Interviewer: The target is a GIY-YIG domain-containing protein from Cyanophyceae: MTSGIYIMTNKSNGNRYVGYSENIEVSYAENIRQLKEGTFGKKFESLVRDFETFGENAFICGVLEVTANDSSLMEKRSKYWKDLIQSEYNQHSS

The starting antibody Fv, numbered sequentially along its heavy (HC) and light (LC) chains, is: VH: QVQLVQSGAEVKKPGASVKVSCKASGYTLSEFAHHWVRQAPGQGLEWMGYIFEKYDVTKYNEKFKGKATMTSDTSASTAYMELSSLRSDDTAVYYCARTALHETDFSYWGQGTTVTVSS VL: DIVMTQSPSTLSASVGDRVTITCKASQSIDDDLAWYQQKPGKAPKLLISDATTLQSGVPSRFSGSGSGTEFTLTISSLQPDDFATYFCQQSYSTPYTFGQGTKLEIK

This is the structural model for those sequences.
Amino acid sequence: MTSGIYIMTNKSNGNRYVGYSENIEVSYAENIRQLKEGTFGKKFESLVRDFETFGENAFICGVLEVTANDSSLMEKRSKYWKDLIQSEYNQHSS
Amino acid sequence: QVQLVQSGAEVKKPGASVKVSCKASGYTLSEFAHHWVRQAPGQGLEWMGYIFEKYDVTKYNEKFKGKATMTSDTSASTAYMELSSLRSDDTAVYYCARTALHETDFSYWGQGTTVTVSS
Amino acid sequence: DIVMTQSPSTLSASVGDRVTITCKASQSIDDDLAWYQQKPGKAPKLLISDATTLQSGVPSRFSGSGSGTEFTLTISSLQPDDFATYFCQQSYSTPYTFGQGTKLEIK
Repeated sequence: MTSGIYIMTNKSNGNRYVGYSENIEVSYAENIRQLKEGTFGKKFESLVRDFETFGENAFICGVLEVTANDSSLMEKRSKYWKDLIQSEYNQHSS
Repeated sequence: QVQLVQSGAEVKKPGASVKVSCKASGYTLSEFAHHWVRQAPGQGLEWMGYIFEKYDVTKYNEKFKGKATMTSDTSASTAYMELSSLRSDDTAVYYCARTALHETDFSYWGQGTTVTVSS
Repeated sequence: DIVMTQSPSTLSASVGDRVTITCKASQSIDDDLAWYQQKPGKAPKLLISDATTLQSGVPSRFSGSGSGTEFTLTISSLQPDDFATYFCQQSYSTPYTFGQGTKLEIK
């Protein structure tokens, strides 16, 4: 069980999604399930479209930072990584 | 030990270019973003942008787009910033900087490179 | 861009004084605020991160407080080594921005 900040990379175009979780492996599997079922949040339109276009096999998970299991800390560190990587799937503000 | 050593002072004429180097030691250059900060004489600090080689990301403060070009060479463990079409108001000290592991703010700084642009 | 405004611009104080420097952000930056000390001819030195977290090797007479839009740096008992210029910096969003600086003069 790894808590921290993770990255999903679309190997076909290099686009990235940054998230955080108390259990990275479980959250990645759940993201993939939701993308397959069309229940992943619609605010992530570019991720949803690219998943439909390139399929599951284009995506890979990595760990950016292992943290304590503290949601406030994880949220802060994920914002840091989103900004630093300029993760394309996280870039749509308001 | 993390260390950033910058190239020496430069005196340039308006219209010229200058390339400042920032040699990293004690860590792998590509694993961290390298930021550039300038300080005009008697003035405050301005963030110019960063390069993060591992993720192929370069981000510029809009104020310096077209003026600054940031590159890096992992095999030389060196980050670079080139300033083009120099003007007298580009006279400043230019710093490279990096965060500590698991930190957000700049714990490590180069010693600074003074660029003087005079006619 | 987030504007960081420091006050005062210059502060004269005696050894042993308690001094306070204020930094205001033009919008909320949560606690994403750093304080730096800079001496003439030297690179800035990080003192405080995340508004309140004292960096390793920094004397305990330095402390930070605040969140949102108003932040303070306090030196509880001013020492001769504290003569420098102090900058706040937000890391909430790019472009990262610095306050204009506060020059602390020891009298």

Designer: All structures and binding effects here come from computation, not measurement.

Interviewer: The first round is HC T99S/LC Y92R. HC T99 grazes target Y80, while LC Y92 rests against target K79 and hydrogen-bonds to it through its own backbone. Better binder, worse, or equivalent?

Designer: A far worse binder, by prediction. No reliable pose emerges, so neither mutation can be singled out. The starting design remains our template.

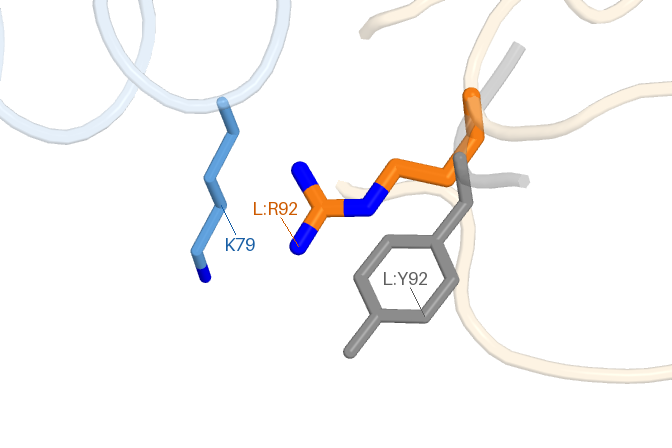
LC Y92R beside target K79, with the old side chain gray, the new one orange and target residues blue. The close-ups each come from a single predicted structure, whose polar contacts are dashed; only those that persist from model to model count as bonds in the text.

Interviewer: What would you expect from LC D30S/D32W? LC D30 has no lasting target contact, and LC D32 forms a salt bridge with target K76.

Designer: Expect stronger binding, and this becomes the template. LC S30 stays out of contact, while LC W32 lies against target K76, K79 and Y80. Lysines have long hydrocarbon stems, and covering them with a broad ring may outweigh losing the salt bridge. HC A33 also loses its packing against target L84, and HC T104 its hydrogen bond to target R77.

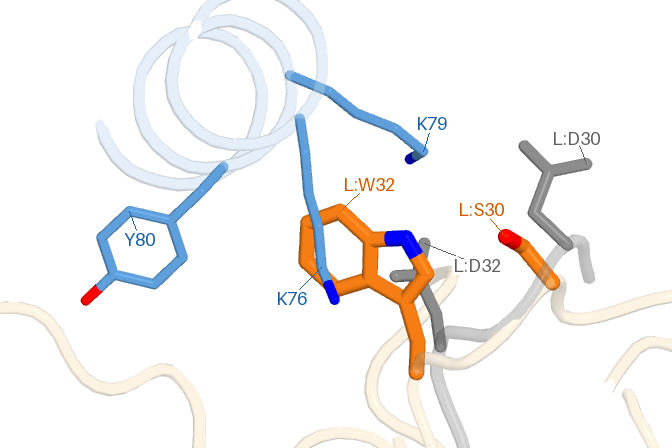
LC D30S/D32W with target K76, K79 and Y80.

Interviewer: HC E103 only brushes target R77 and Y80. True or false: HC E103Q would favor binding.

Designer: True, as modelled, and it carries forward. The glutamine is just as peripheral, but HC T104 regains its bond to target R77, while HC Y50 loses one to the backbone of target D83. A neutral amide may help the loop settle, though its own contacts don't explain the gain.

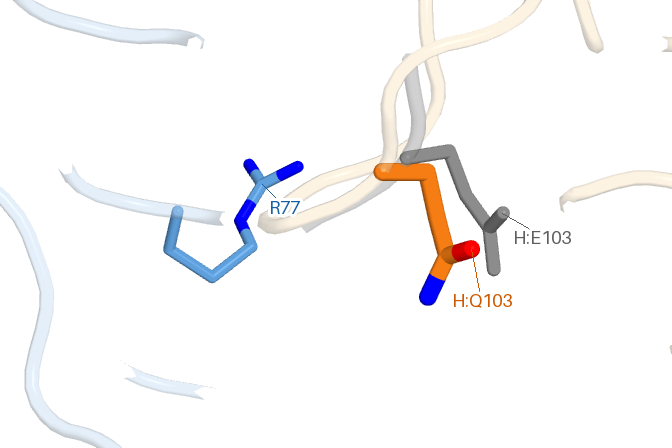
HC E103Q near target R77.

Interviewer: HC T104 now hydrogen-bonds to target R77 and leans on target Y80. Is binding better after HC T104K, or not?

Designer: It's predicted to be much worse. The lysine still meets Y80, but gives up the hydrogen bond and puts a positive charge near target K76. Both probably hurt on this basic helix.

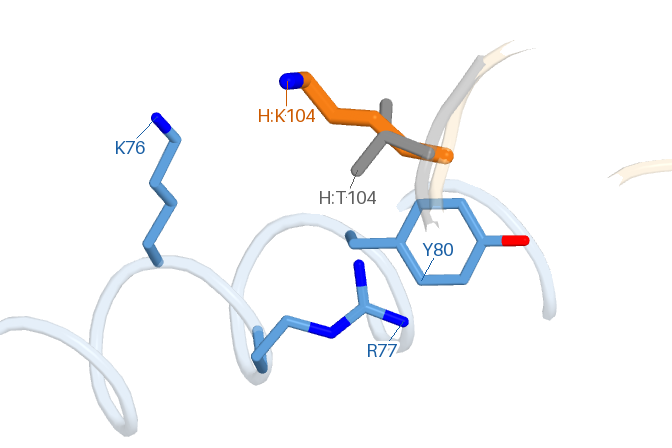
HC T104K among target K76, R77 and Y80.

Interviewer: Evaluate HC Q103E/T104D, which replaces the glutamine skimming target R77 and Y80 and the threonine engaging both. Better, worse, or equivalent?

Designer: A worse binder, in the prediction. HC E103 remains marginal, and HC D104 touches Y80 without bonding to R77. An opposite charge nearby evidently doesn't guarantee a salt bridge. The pair also undoes an earlier gain, so the aspartate's share is unclear.

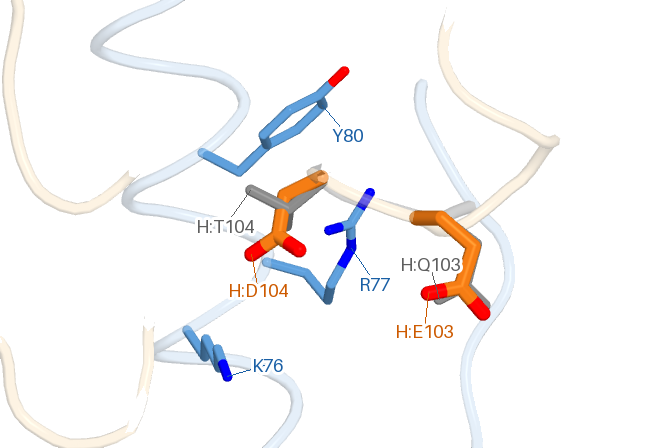
HC Q103E/T104D with target K76, R77 and Y80.

Interviewer: LC Y92 has its packing and backbone bond with target K79. What would you expect from LC Y92W?

Designer: Expect weaker binding. Tryptophan keeps both contacts, but the bond from HC T104 to target R77 disappears. The larger ring may disturb the fit elsewhere without adding anything locally.

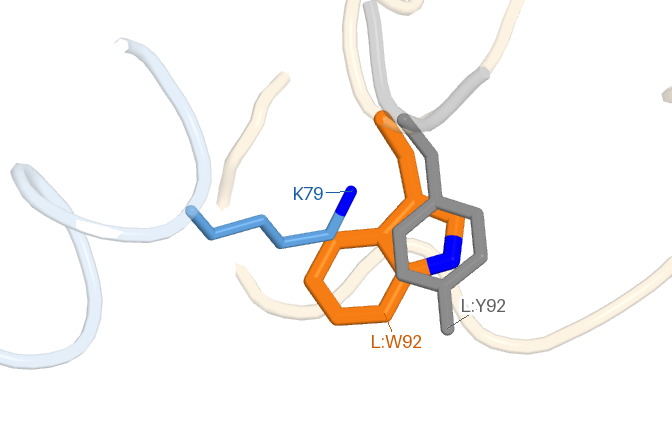
LC Y92W beside target K79.

Interviewer: True or false: HC Y50F/LC Y92D would improve on the template. HC Y50 sits against target L84 and hydrogen-bonds to its backbone, and LC Y92 contacts target K79.

Designer: False; it's predicted to disfavor binding. HC F50 keeps the packing but lacks the hydroxyl for the bond. LC D92 retains its backbone bond and trades packing for a salt bridge with K79. Either change could be responsible.

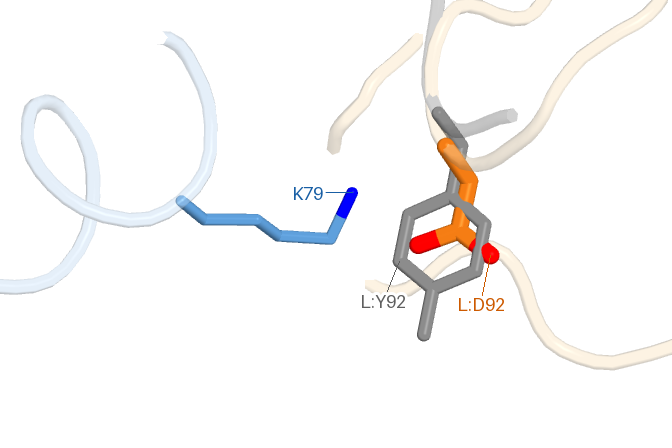
LC Y92D, one mutation of the pair, beside target K79.

Interviewer: Is binding better after HC Y50F/LC W32M? That changes the same tyrosine at target L84, plus the tryptophan covering target K76, K79 and Y80.

Designer: No, it's computed to be worse. HC F50 again packs without its hydrogen bond, and LC M32 hardly reaches K76. The pose shifts: HC F52 leaves target L84, and HC Y55 stops packing against target R16 and I85. New contacts from HC Y55 to the target V63 backbone, and from HC D56 and V57 to R16, apparently don't compensate.

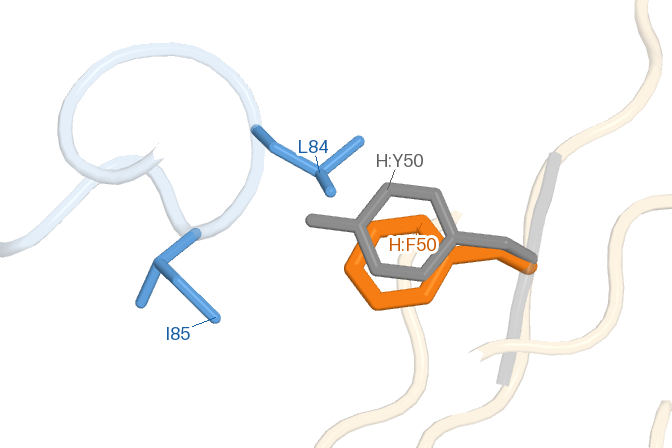
HC Y50F with target L84 and I85, the old binder superimposed on the new pose.

Interviewer: Evaluate HC T104W, at the threonine contacting target R77 and Y80. Better, worse, or equivalent?

Designer: A far worse binder, as predicted, with no dependable pose to inspect. The ring may simply be too large. Alongside the lysine and aspartate variants, it suggests this spot suits a small, neutral hydrogen-bonding side chain.

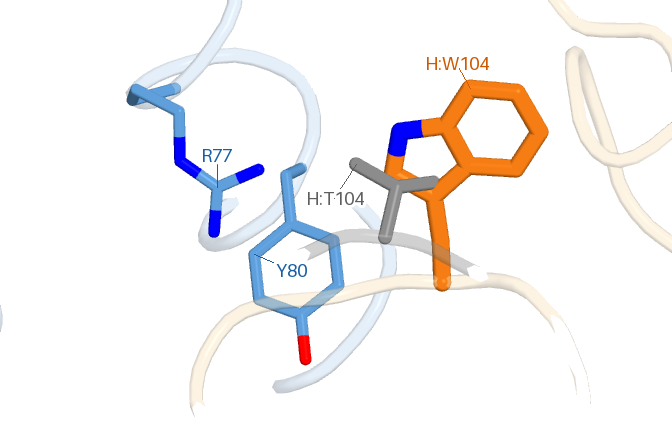
HC T104W with target R77 and Y80.

Interviewer: HC Y55 nestles among target I7, R16, L64 and I85, and its backbone bonds to R16. What would you expect from HC Y55K?

Designer: Expect much weaker binding. The pose is too uncertain to give new contacts. My inference is that lysine can't replace a ring in this largely hydrophobic patch, and that its charge is unwelcome beside target R16.

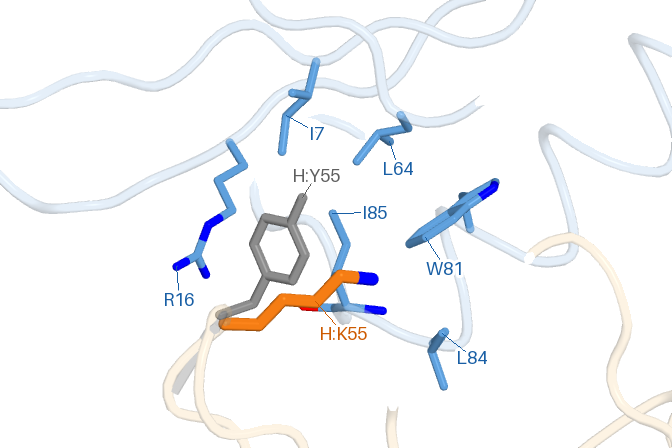
HC Y55K overlaid on the earlier pose, with target I7, R16, L64, W81, L84 and I85.

Interviewer: True or false: LC W32D, replacing the ring across target K76, K79 and Y80 with the original aspartate, would favor binding.

Designer: False; predicted binding falls sharply, although the salt bridge to K76 returns, as does the bond from HC Y50 to the target D83 backbone. Because LC S30 stays, this round isolates the tryptophan. Its broad packing seems worth more than another charge pair, perhaps because LC D31 and D50 already engage that lysine.

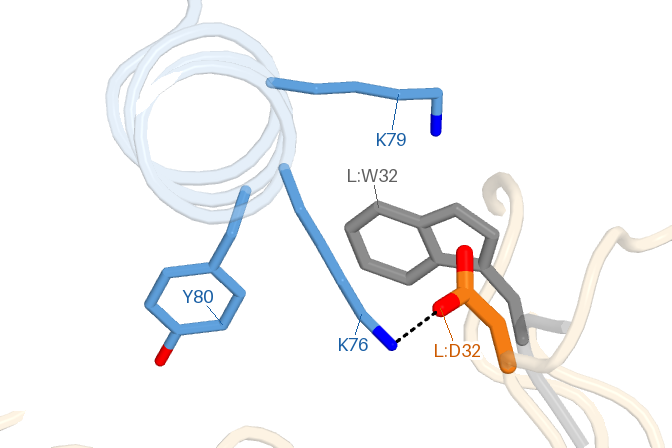
LC W32D with target K76, K79 and Y80.

Interviewer: HC A33 now just grazes target L84, while LC W32 spans its three target residues. Is binding better after HC A33I/LC W32Q, or not?

Designer: It's far worse in the model. HC I33 reaches target W81 and L84, but LC Q32 scarcely meets target K76. The pose moves, with the same losses at HC F52 and Y55 as in the methionine round. HC Y55, LC T94 and LC Y96 gain contacts with target V63, D83 and L84, respectively. Losing the tryptophan plausibly contributes, but the isoleucine's own effect is unknown.

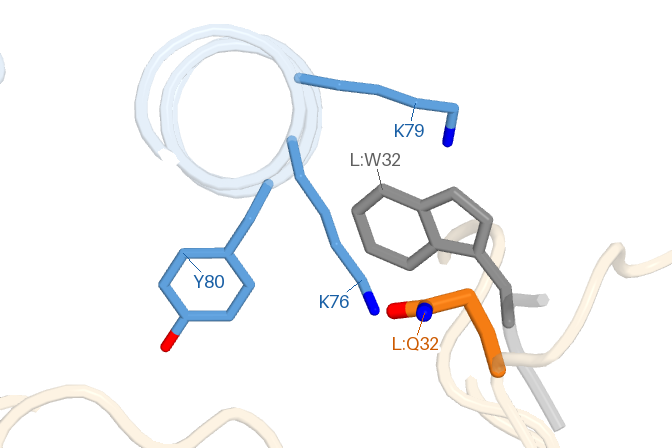
LC W32Q with target K76, K79 and Y80.

Interviewer: Evaluate LC Y92D alone, removing the ring that rests on target K79. Better, worse, or equivalent?

Designer: A worse binder, by prediction. The backbone bond survives and a salt bridge forms, but the packing goes, along with the bond from HC T104 to target R77. Tyrosine seems to fit better than either an acid or a larger ring. Since this mutation costs something alone, its earlier pairing can't establish that HC Y50F is harmful.

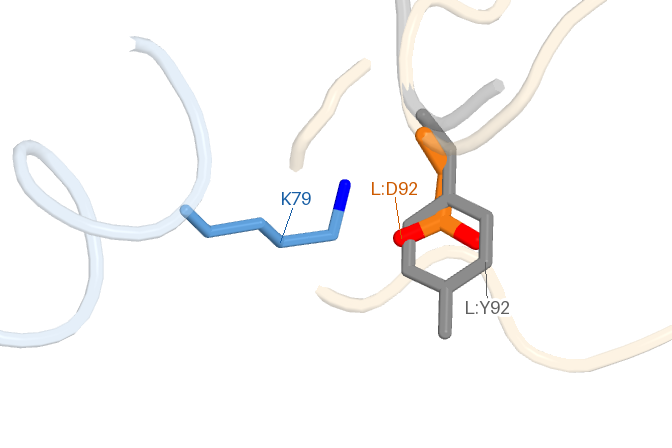
LC Y92D beside target K79.

Interviewer: What would you expect from HC T99V, where the threonine lightly touches target Y80?

Designer: Expect stronger binding, and the template takes it on. Valine touches Y80 just as lightly. HC Q103 gains a backbone hydrogen bond to target R77, while HC T104 stops packing against Y80. Swapping a hydroxyl for a methyl at similar size may act indirectly, by adjusting how CDR-H3 sits.

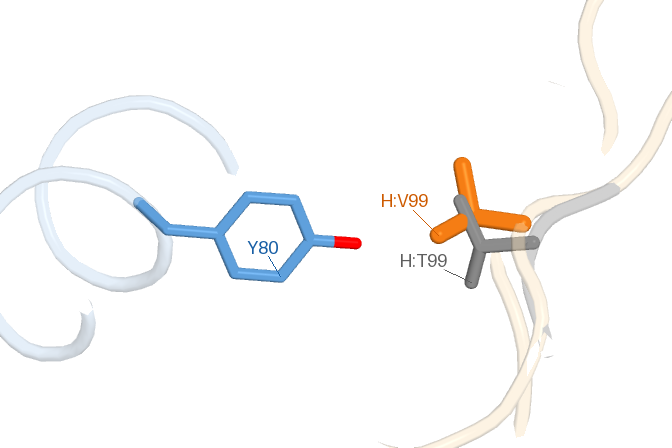
HC T99V near target Y80.

Interviewer: HC V57 lies against target I85 and Q86. True or false: HC V57L would favor binding.

Designer: False; modelled binding weakens, so valine stays. Leucine contacts target R16 and I85 and leaves Q86, while HC Y55 loses its packing against R16 and I85. The longer side chain may displace that tyrosine. HC T104 regains target Y80 and the LC T94 backbone bonds to target D83, but that appears insufficient.

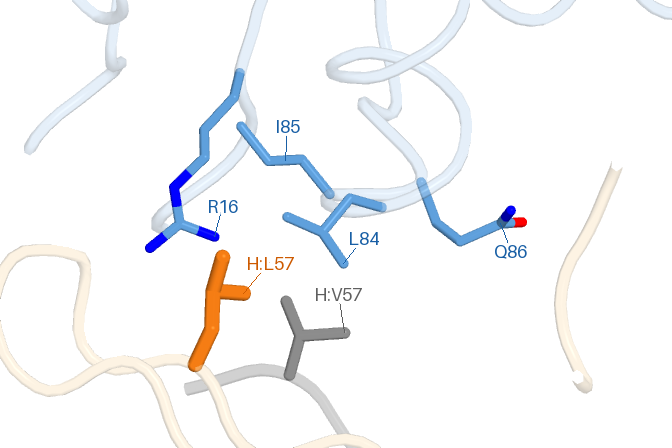
HC V57L with target R16, L84, I85 and Q86.

Interviewer: Which design comes out best overall?

Designer: The one carrying HC T99V/E103Q and LC D30S/D32W. It has a confidently modelled interface and is predicted to bind far better than the start: VH: QVQLVQSGAEVKKPGASVKVSCKASGYTLSEFAHHWVRQAPGQGLEWMGYIFEKYDVTKYNEKFKGKATMTSDTSASTAYMELSSLRSDDTAVYYCARVALHQTDFSYWGQGTTVTVSS VL: DIVMTQSPSTLSASVGDRVTITCKASQSISDWLAWYQQKPGKAPKLLISDATTLQSGVPSRFSGSGSGTEFTLTISSLQPDDFATYFCQQSYSTPYTFGQGTKLEIK

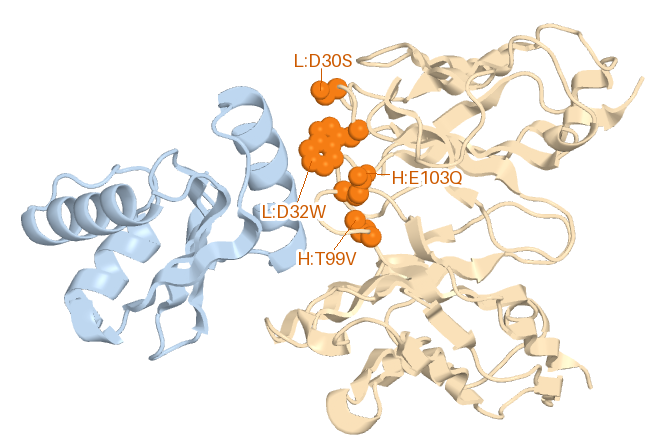
The whole final complex, with the target pale blue, the binder pale orange and side chains that differ from the start as orange spheres.

Interviewer: So what does this target want from a binder?

Designer: The predictions favor aromatic packing in two areas. On the target's basic helix, LC W32 covers K76, K79 and Y80, and LC Y92 rests on K79, while the acidic LC D31 and D50 pair with target K76. On the more hydrophobic surface, HC Y50 and F52 meet target L84, with HC F52 also on W81, and HC Y55 sits among target I7, R16, L64 and I85. The compact HC V57 and HC K59 extend that surface to target Q86.

In CDR-H3, they favor valine at HC 99, neutral glutamine at HC 103 and small, polar threonine at HC 104. The glutamine's backbone and the threonine bond to target R77, and HC H102 bonds to target E65.

They disfavor trading the rings at LC 32 or 92 for salt bridges, placing lysine at HC 55 or 104 near the target's positive charges, and adding bulk at HC 57, HC 104 or LC 92.